The target was a putative transcriptional regulator from Flavobacterium. Its site consisted mostly of helical surface, with a short connecting loop that presented a phenylalanine between acidic residues.

Target sequence: MKAKRKEKKISQVQFAELLFMDQSQYNRREQGHIKISDAEWIKMAKLLQVSVDEIYESDIENYQTDNKNEENKFKNTIEIIIKISIKEAQELSNKLIYLLKNNTTK

The binder was an antibody Fv, which began as: VH: EVQLVESGGGLVQPGGSLRLSCAASGFDINNVIMHWVRQAPGKGLEWVAAISAMIDDAYYADSVKGRFTISADTSKNTAYLQMNSLRAEDTAVYYCSRRPELRALDVWGQGTLVTVSS VL: DIQMTQSPSSLSASVGDRVTITCRASQDINDSLAWYQQKPGKAPKLLIYSADNLQSGVPSRFSGSRSGTDFTLTISSLQPEDFATYYCQQGYSPLSTFGQGTKVEIK

Predicted structure:
């Protein structure tokens, strides 16, 4: 997430602002000190204009650095890929709901 | 040249609906939080709603939740406030404003008057 | 919701007086507090952001300070154009809130 944010040249302050999040709370998430919720992942990916799997892998890399059990790493990777796929489907659903709201008539 | 212009205010009966517009110029509404703030005659400021157009995420004051909807059309650089089930206590001047990364409302429109009366 | 308690509700002062307005947050809001000036029939104007930062174009006689959850707006030497209503606002929560306002009147 940090690397992708810097690539897009978005400051921590502006990124947190557009998420309605306090900068210190955002920084703790970016450093991996606080777990990022599923809803937060979707919003962060939307802000970066990328798929969730591009930034979710950054947290896996951080986690996998501390894990030396190859079987558990593989299982964790598969579980995260499934979670990312579900989150992408939810993001599309939210976009469709937004479009329907904009086209709703009395 | 940074400017906000509200429109769409007027007289409406209780239970009616009205849509306010806030046309922005001199900046991209995707880069800030857009806000609606209202002021009843002779009263103080009351925050109403805010939206991050970039992620389409919005928050509402309890007094308007379920009745009002804030939205943005980034192609028109315009924010909206759809007001449904209007009540007499919604009578106010409605201001739009922006919140940049400084986390304060630095630019305000001139306001548009909404009167809810029988 | 975060409550912002502003005091006094009104005050009378003379040109040249030092004026102090206080705003108390019901919980910690860090330094996420702004001060606004509003004159009758006009939109509010930002004076101070982040508790103690002066907005561009605002006279240096205005200053802000913080002590815990207590925030203060000071006008060091009141001018005729400073007779107005002043509001504090917290921007810490997505559910932003204003104080009830302080009307500064000529004595």
């Amino acid at each position: 997430m940090k690397a992708k944010r810097k690539e897009k040249k978005i400051s921590q302050v502006q990124f947190a602002e557009l998420l309605f999040m306090d900068q210190s709370q955002y920084n703790r998430r970016e450093q991996g000190h606080i777990k990022i919720s599923d809803a937060e992942w979707i919003k962060m990916a939307k802000l970066l204009q990328v798929s969730v799997d591009e930034i979710y892998e950054s947290d896996i890399e951080n986690y996998q650095t501390d894990n030396k059990n190859e079987e558990n790493k593989f299982k964790n990777t598969i579980e995260i890929i499934i979670k990312i796929s579900i989150k992408e489907a939810q993001e599309l659903s939210n976009k469709l709901i937004y479009l329907l709201k904009n086209n709703t008539t009395k | 040249e940074v400017q906000l212009v509200e429109s769409g205010g007027g007289l409406v009966q209780p239970g009616g609906s009205l849509r306010l517009s806030c046309a922005a110029s001199g900046f991209d509404i995707n880069n800030v939080i857009m806000h609606w703030v209202r002021q009843a005659p002779g009263k103080g400021l009351e925050w109403v709603a805010a939206i991050s157009a970039m992620i389409d995420d919005a928050y509402y004051a309890d007094s308007v939740k379920g009745r009002f909807t804030i939205s943005a059309d980034t192609s028109k650089n315009t924010a909206y406030l759809q007001m449904n089930s209007l009540r007499a206590e919604d009578t106010a001047v409605y201001y739009c404003s922006r919140r940049p990364e400084l986390r304060a409302l630095d630019v305000w429109g001139q306001g548009t008057l909404v009167t809810v009366s029988s | 919701d975060i409550q912002m308690t502003q005091s006094p509700s009104s005050l009378s002062a003379s040109v040249g007086d030092r004026v102090t307005i206080t705003c108390r947050a019901s919980q910690d809001i860090n330094d996420s507090l702004a001060w606004y000036q509003q004159k009758p029939g006009k939109a509010p104007k930002l004076l101070i952001y982040s508790a103690d930062n002066l907005q561009s174009g605002v006279p240096s006689r205005f200053s802000g300070s913080r002590s815990g959850t207590d925030f203060t707006l000071t006008i060091s030497s009141l001018q005729p154009e400073d007779f107005a209503t002043y509001y504090c606002q917290q921007g810490y929560s997505p559910l932003s809130t204003f104080g009830q306002g302080t009307k500064v009147e000529i004595k």

All structures and binding outcomes here were computed predictions, and none was measured experimentally. Residues are numbered sequentially along each chain, without an antibody numbering scheme.

Initially, heavy Ile33, Ala50, Ser52 and Tyr59 and light Pro94 surrounded target Phe20. Heavy Met54 and Ile55 rested against target Leu47. Salt bridges joined heavy Asp57 to target Lys43, and heavy Arg99 and Arg103 to target Glu17.

The first design changed heavy asparagine 30 to serine, isoleucine 33 to glycine and isoleucine 55 to lysine, and the modelled interaction became far weaker. Heavy Asn30 had only grazed target Leu18, but heavy Ile33 had packed against target Glu17, Leu18 and Phe20, and heavy Ile55 against target Leu19, Lys43, Lys46 and Leu47. No reliable pose emerged. Glycine probably removed useful packing, and lysine may have been repelled by the target lysines, though their effects could not be separated.

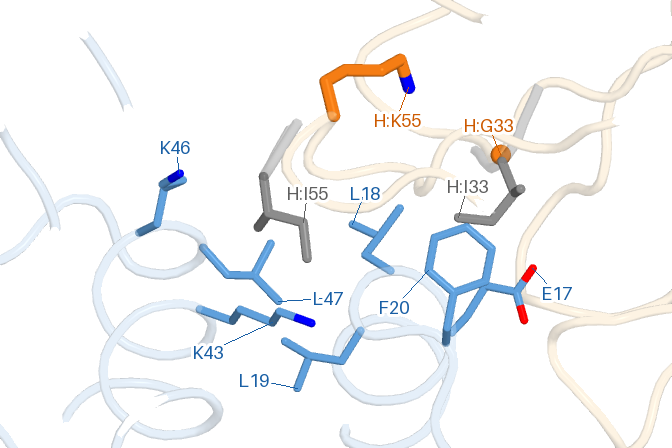
Heavy isoleucine 55 to lysine and isoleucine 33 to glycine are overlaid on the earlier pose, with old side chains gray, new ones orange and target residues, including Phe20, Lys43 and Lys46, blue. The close-ups each come from a single predicted structure, whose polar contacts are dashed; only those that persist from model to model count as bonds in the text.

Swapping heavy alanine 50 to tryptophan weakened the modelled interaction greatly. The alanine's methyl group had sat against target Phe20, where an indole presumably had no room, and the variant could not be placed with confidence.

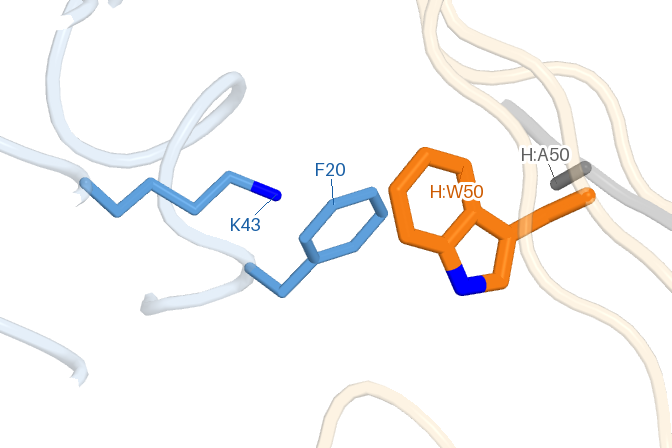
Heavy alanine 50 to tryptophan is shown with target Phe20 and Lys43.

With heavy aspartate 57 to asparagine, the predicted interaction got weaker. The aspartate had formed a salt bridge with target Lys43, and the pose became uncertain without it. Since asparagine is similar in size but neutral, the charge was probably what mattered.

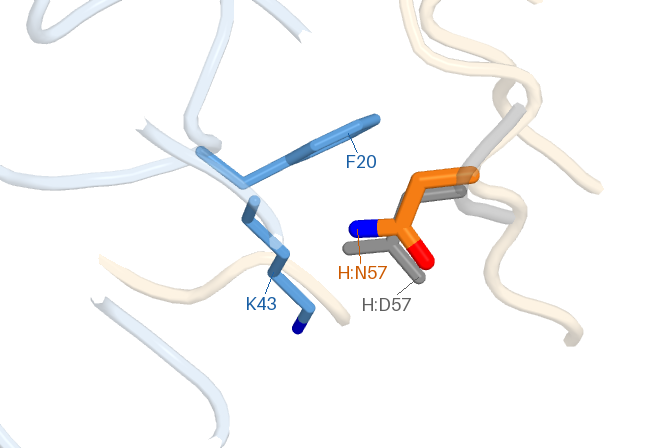
Heavy aspartate 57 to asparagine appears beside target Lys43 and Phe20.

Changing heavy arginine 99 to serine strengthened the modelled interaction, and this design became the current lead. The salt bridge to target Glu17 gave way to a hydrogen bond, while the backbone at heavy Leu102 and Arg103 gained hydrogen bonds to that same glutamate. Heavy Leu102 also picked up packing against target Val13, although heavy Glu101 lost its hydrogen bond to target Ser11. The smaller side chain may have let the third heavy loop close around target Glu17.

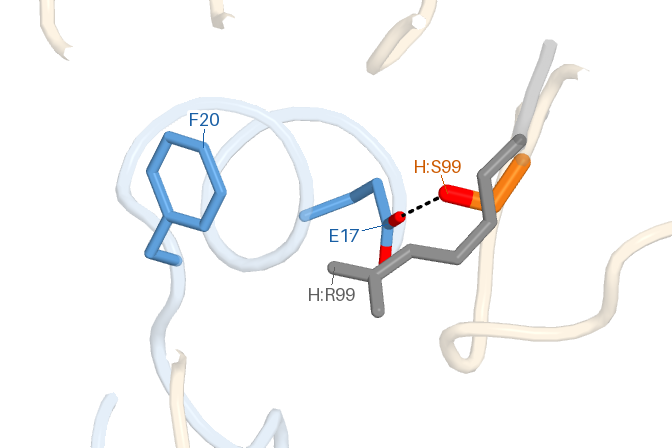
Heavy arginine 99 to serine is drawn with target Glu17 and Phe20.

Next came heavy arginine 103 to aspartate, which left the modelled interaction far weaker than the current lead's. The arginine had paired with target Glu17 and lain against target Phe20. The variant had no dependable pose, but a short acid would be expected to lose the packing and turn attraction into repulsion.

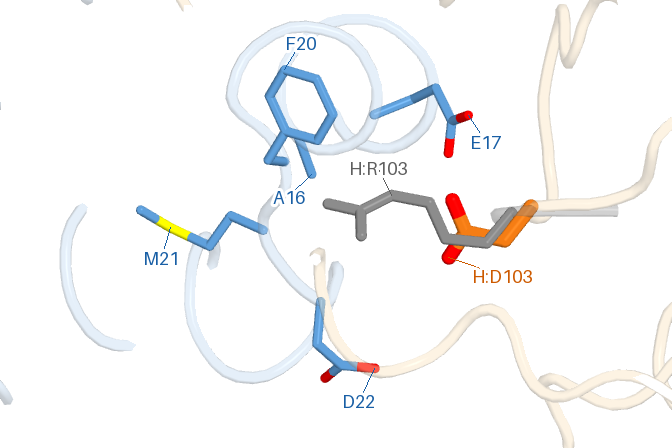
Heavy arginine 103 to aspartate is shown near target Glu17, Phe20, Met21 and Asp22.

The swap of heavy glutamate 101 to glycine made the predicted interaction stronger and was carried forward. The glutamate had packed against target Val13, whereas glycine only brushed target Val13 and Glu17, and light Asn30 lost a hydrogen bond to target Ser24. These contacts did not explain the gain. Extra backbone freedom, or less negative charge near target Glu17, might have contributed.

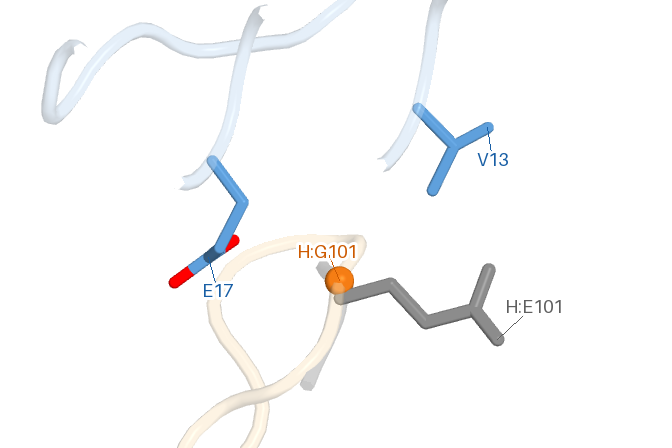
Heavy glutamate 101 to glycine appears with target Val13 and Glu17.

Heavy methionine 54 to leucine left the modelled interaction about the same, so the current lead stood. Both side chains packed against target Leu47, suggesting that either hydrophobic shape would serve.

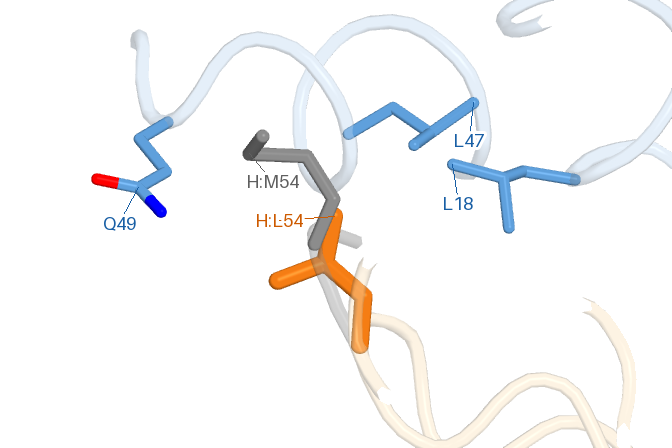
Heavy methionine 54 to leucine is drawn beside target Leu18, Leu47 and Gln49.

A design combining heavy isoleucine 33 to leucine, serine 52 to leucine and tyrosine 59 to serine gave a much weaker predicted interaction. All three original residues had touched target Phe20, and heavy Ser52 had also hydrogen bonded to the backbone of target Leu18. With no trustworthy pose, a lost bond, crowding and lost aromatic packing all remained plausible causes.

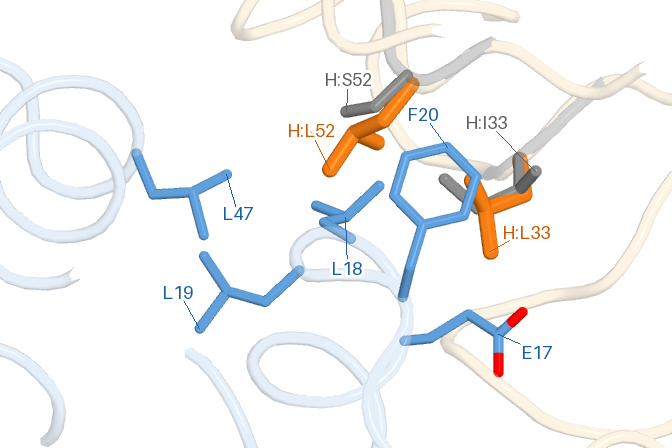
Heavy isoleucine 33 to leucine and serine 52 to leucine are overlaid on the earlier pose near target Glu17, Leu18 and Phe20.

Together, heavy tyrosine 59 to histidine, heavy proline 100 to alanine and light serine 32 to proline made little difference to the modelled interaction and were not kept. Histidine still packed against target Phe20, and alanine, like the proline it replaced, scarcely met the target. Light Pro32 touched target Asp22 where serine had hydrogen bonded, and light Tyr92 lost its hydrogen bond to target Gln25. Those bonds were either minor or offset by the other changes.

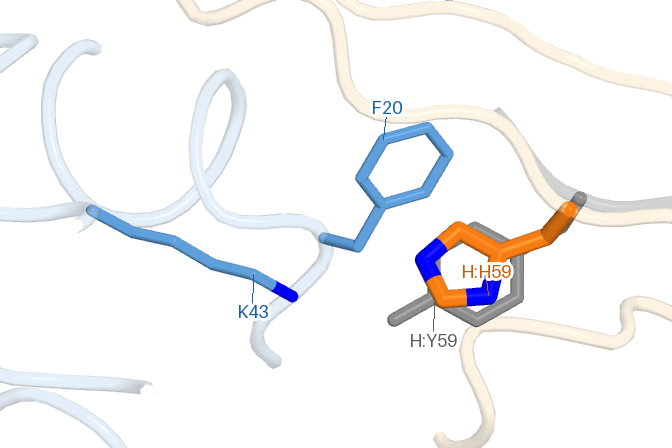
Heavy tyrosine 59 to histidine is shown with target Phe20 and Lys43.

After heavy tyrosine 59 to phenylalanine, the predicted interaction held roughly steady, and the current lead kept its tyrosine. The ring stayed against target Phe20, and heavy Ile55 gained contact with target Leu19. The hydroxyl therefore seemed dispensable.

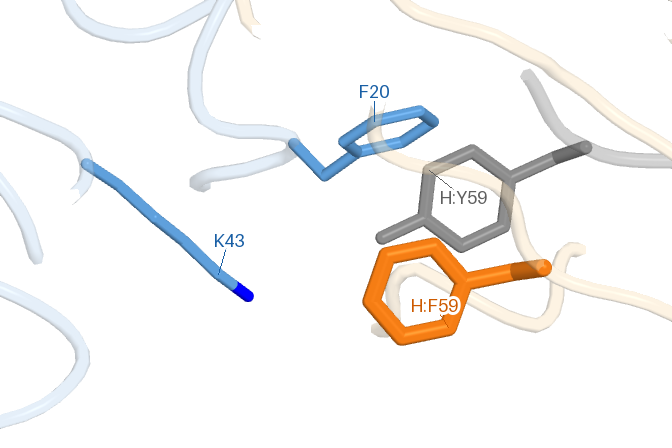
Heavy tyrosine 59 to phenylalanine appears beside target Phe20 and Lys43.

Tried alone, heavy isoleucine 33 to leucine left the modelled interaction essentially unchanged and was set aside. Leucine kept the packing against target Glu17, Leu18 and Phe20. The loss in the earlier design containing this swap thus more likely came from heavy position 52, 59 or both.

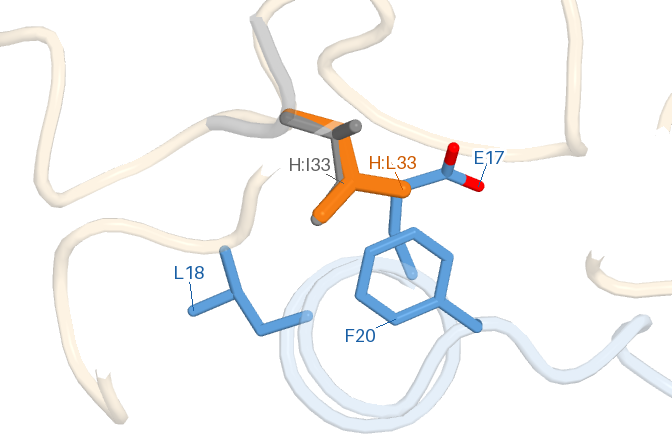
Heavy isoleucine 33 to leucine is drawn with target Glu17, Leu18 and Phe20.

Changing heavy proline 100 to valine weakened the predicted interaction. Both residues only skimmed target Gln14 and Glu17, so the contacts offered no explanation.

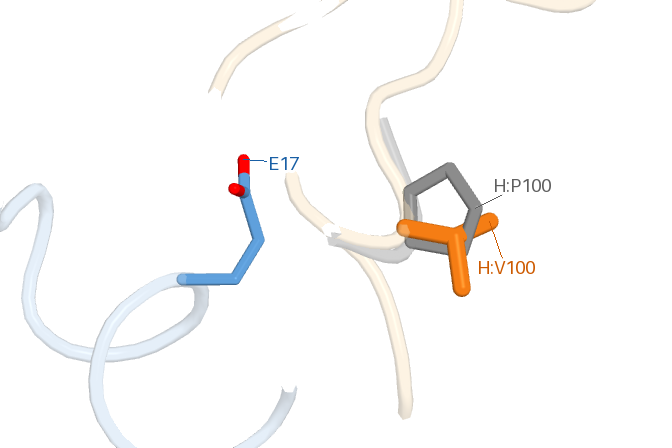
Heavy proline 100 to valine is shown near target Glu17.

Heavy proline 100 to lysine also made the modelled interaction weaker. Lysine hardly reached target Glu17 and formed no salt bridge. Heavy Asp57 lost packing against target Phe20, although heavy Ile55 gained contact with target Leu19 and light Asn30 a hydrogen bond to target Ser24. As alanine had been tolerated in combination, this loop position may prefer compact residues.

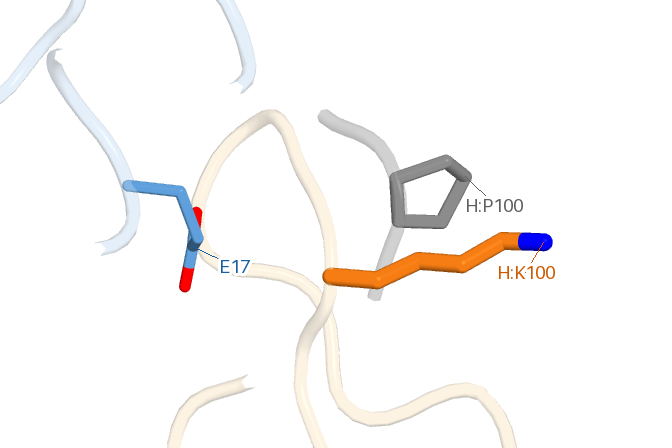
Heavy proline 100 to lysine appears with target Glu17.

Combining heavy isoleucine 33 to valine, heavy methionine 54 to leucine and light aspartate 52 to serine gave a stronger modelled interaction, and all three entered the current lead. Valine kept packing against target Glu17 and Phe20 but no longer against target Leu18, while heavy Leu54 stayed on target Leu47. Light position 52 made no steady target contact before or after. The leucine swap alone had been neutral, but neither that result nor the contacts identified the source of the gain.

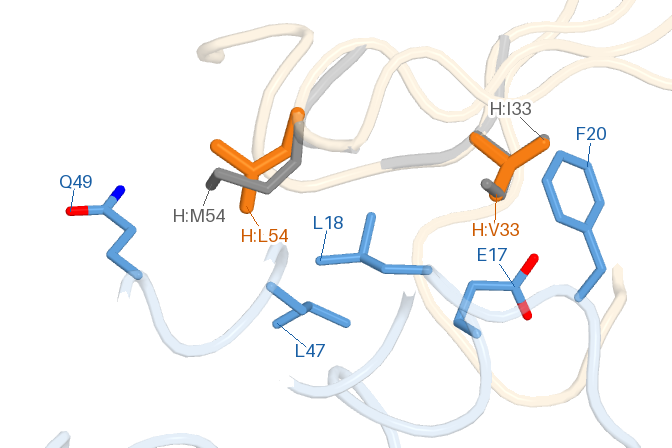
Heavy isoleucine 33 to valine and methionine 54 to leucine are shown near target Glu17, Phe20 and Leu47, with the old binder overlaid on the new pose.

With heavy serine 52 to leucine, leucine 54 to methionine and isoleucine 55 to tryptophan, the predicted interaction became far weaker. Heavy Ser52 had bonded to the backbone of target Leu18, heavy Leu54 had touched target Leu47, and heavy Ile55 had fitted against target Lys43, Lys46 and Leu47. The variant found no convincing placement. Methionine had been tolerated before, so crowding by the other two swaps seemed the likelier cause.

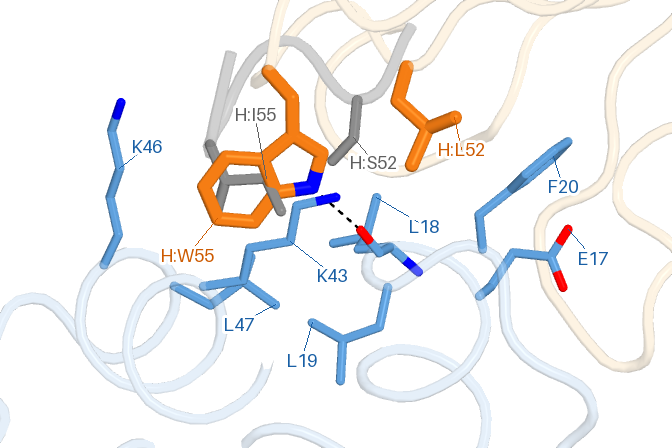
Heavy isoleucine 55 to tryptophan and serine 52 to leucine are drawn with target Leu18, Phe20, Lys43, Lys46 and Leu47.

The best design carried heavy Val33, Leu54, Ser99 and Gly101 and light Ser52. Its modelled interaction was far stronger than the starting design's, although the interface was predicted with only moderate confidence.

Final sequence: VH: EVQLVESGGGLVQPGGSLRLSCAASGFDINNVVMHWVRQAPGKGLEWVAAISALIDDAYYADSVKGRFTISADTSKNTAYLQMNSLRAEDTAVYYCSRSPGLRALDVWGQGTLVTVSS VL: DIQMTQSPSSLSASVGDRVTITCRASQDINDSLAWYQQKPGKAPKLLIYSASNLQSGVPSRFSGSRSGTDFTLTISSLQPEDFATYYCQQGYSPLSTFGQGTKVEIK

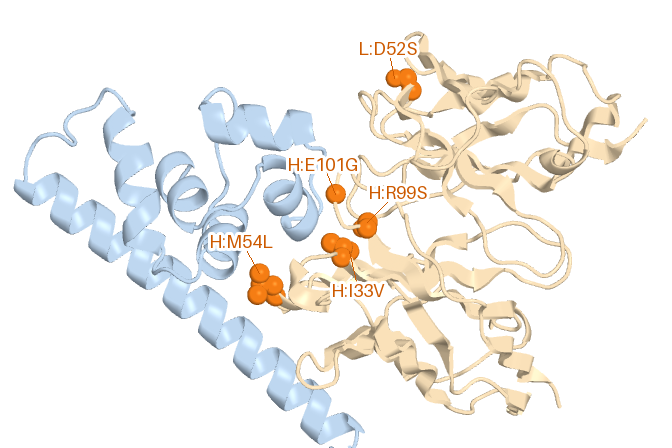
The whole final complex shows the target in pale blue and the binder in pale orange, with side chains that differ from the start as orange spheres.

Overall, the predictions favored a snug pocket for target Phe20, with an aliphatic residue at heavy 33, small residues at heavy 50 and 52, and an aromatic ring at heavy 59. They favored medium-sized hydrophobic residues at heavy 54 and 55 against target Leu47, although the preferences at heavy 52 and 55 rested on combined swaps. Target Lys43 was best matched by an acid at heavy 57, and target Glu17 by heavy Arg103 and a small hydrogen bonding residue at heavy 99, in a loop with a compact residue at heavy 100 and glycine at heavy 101. The predictions argued against crowding the phenylalanine pocket, neutralizing heavy Asp57 or reversing the charge of heavy Arg103.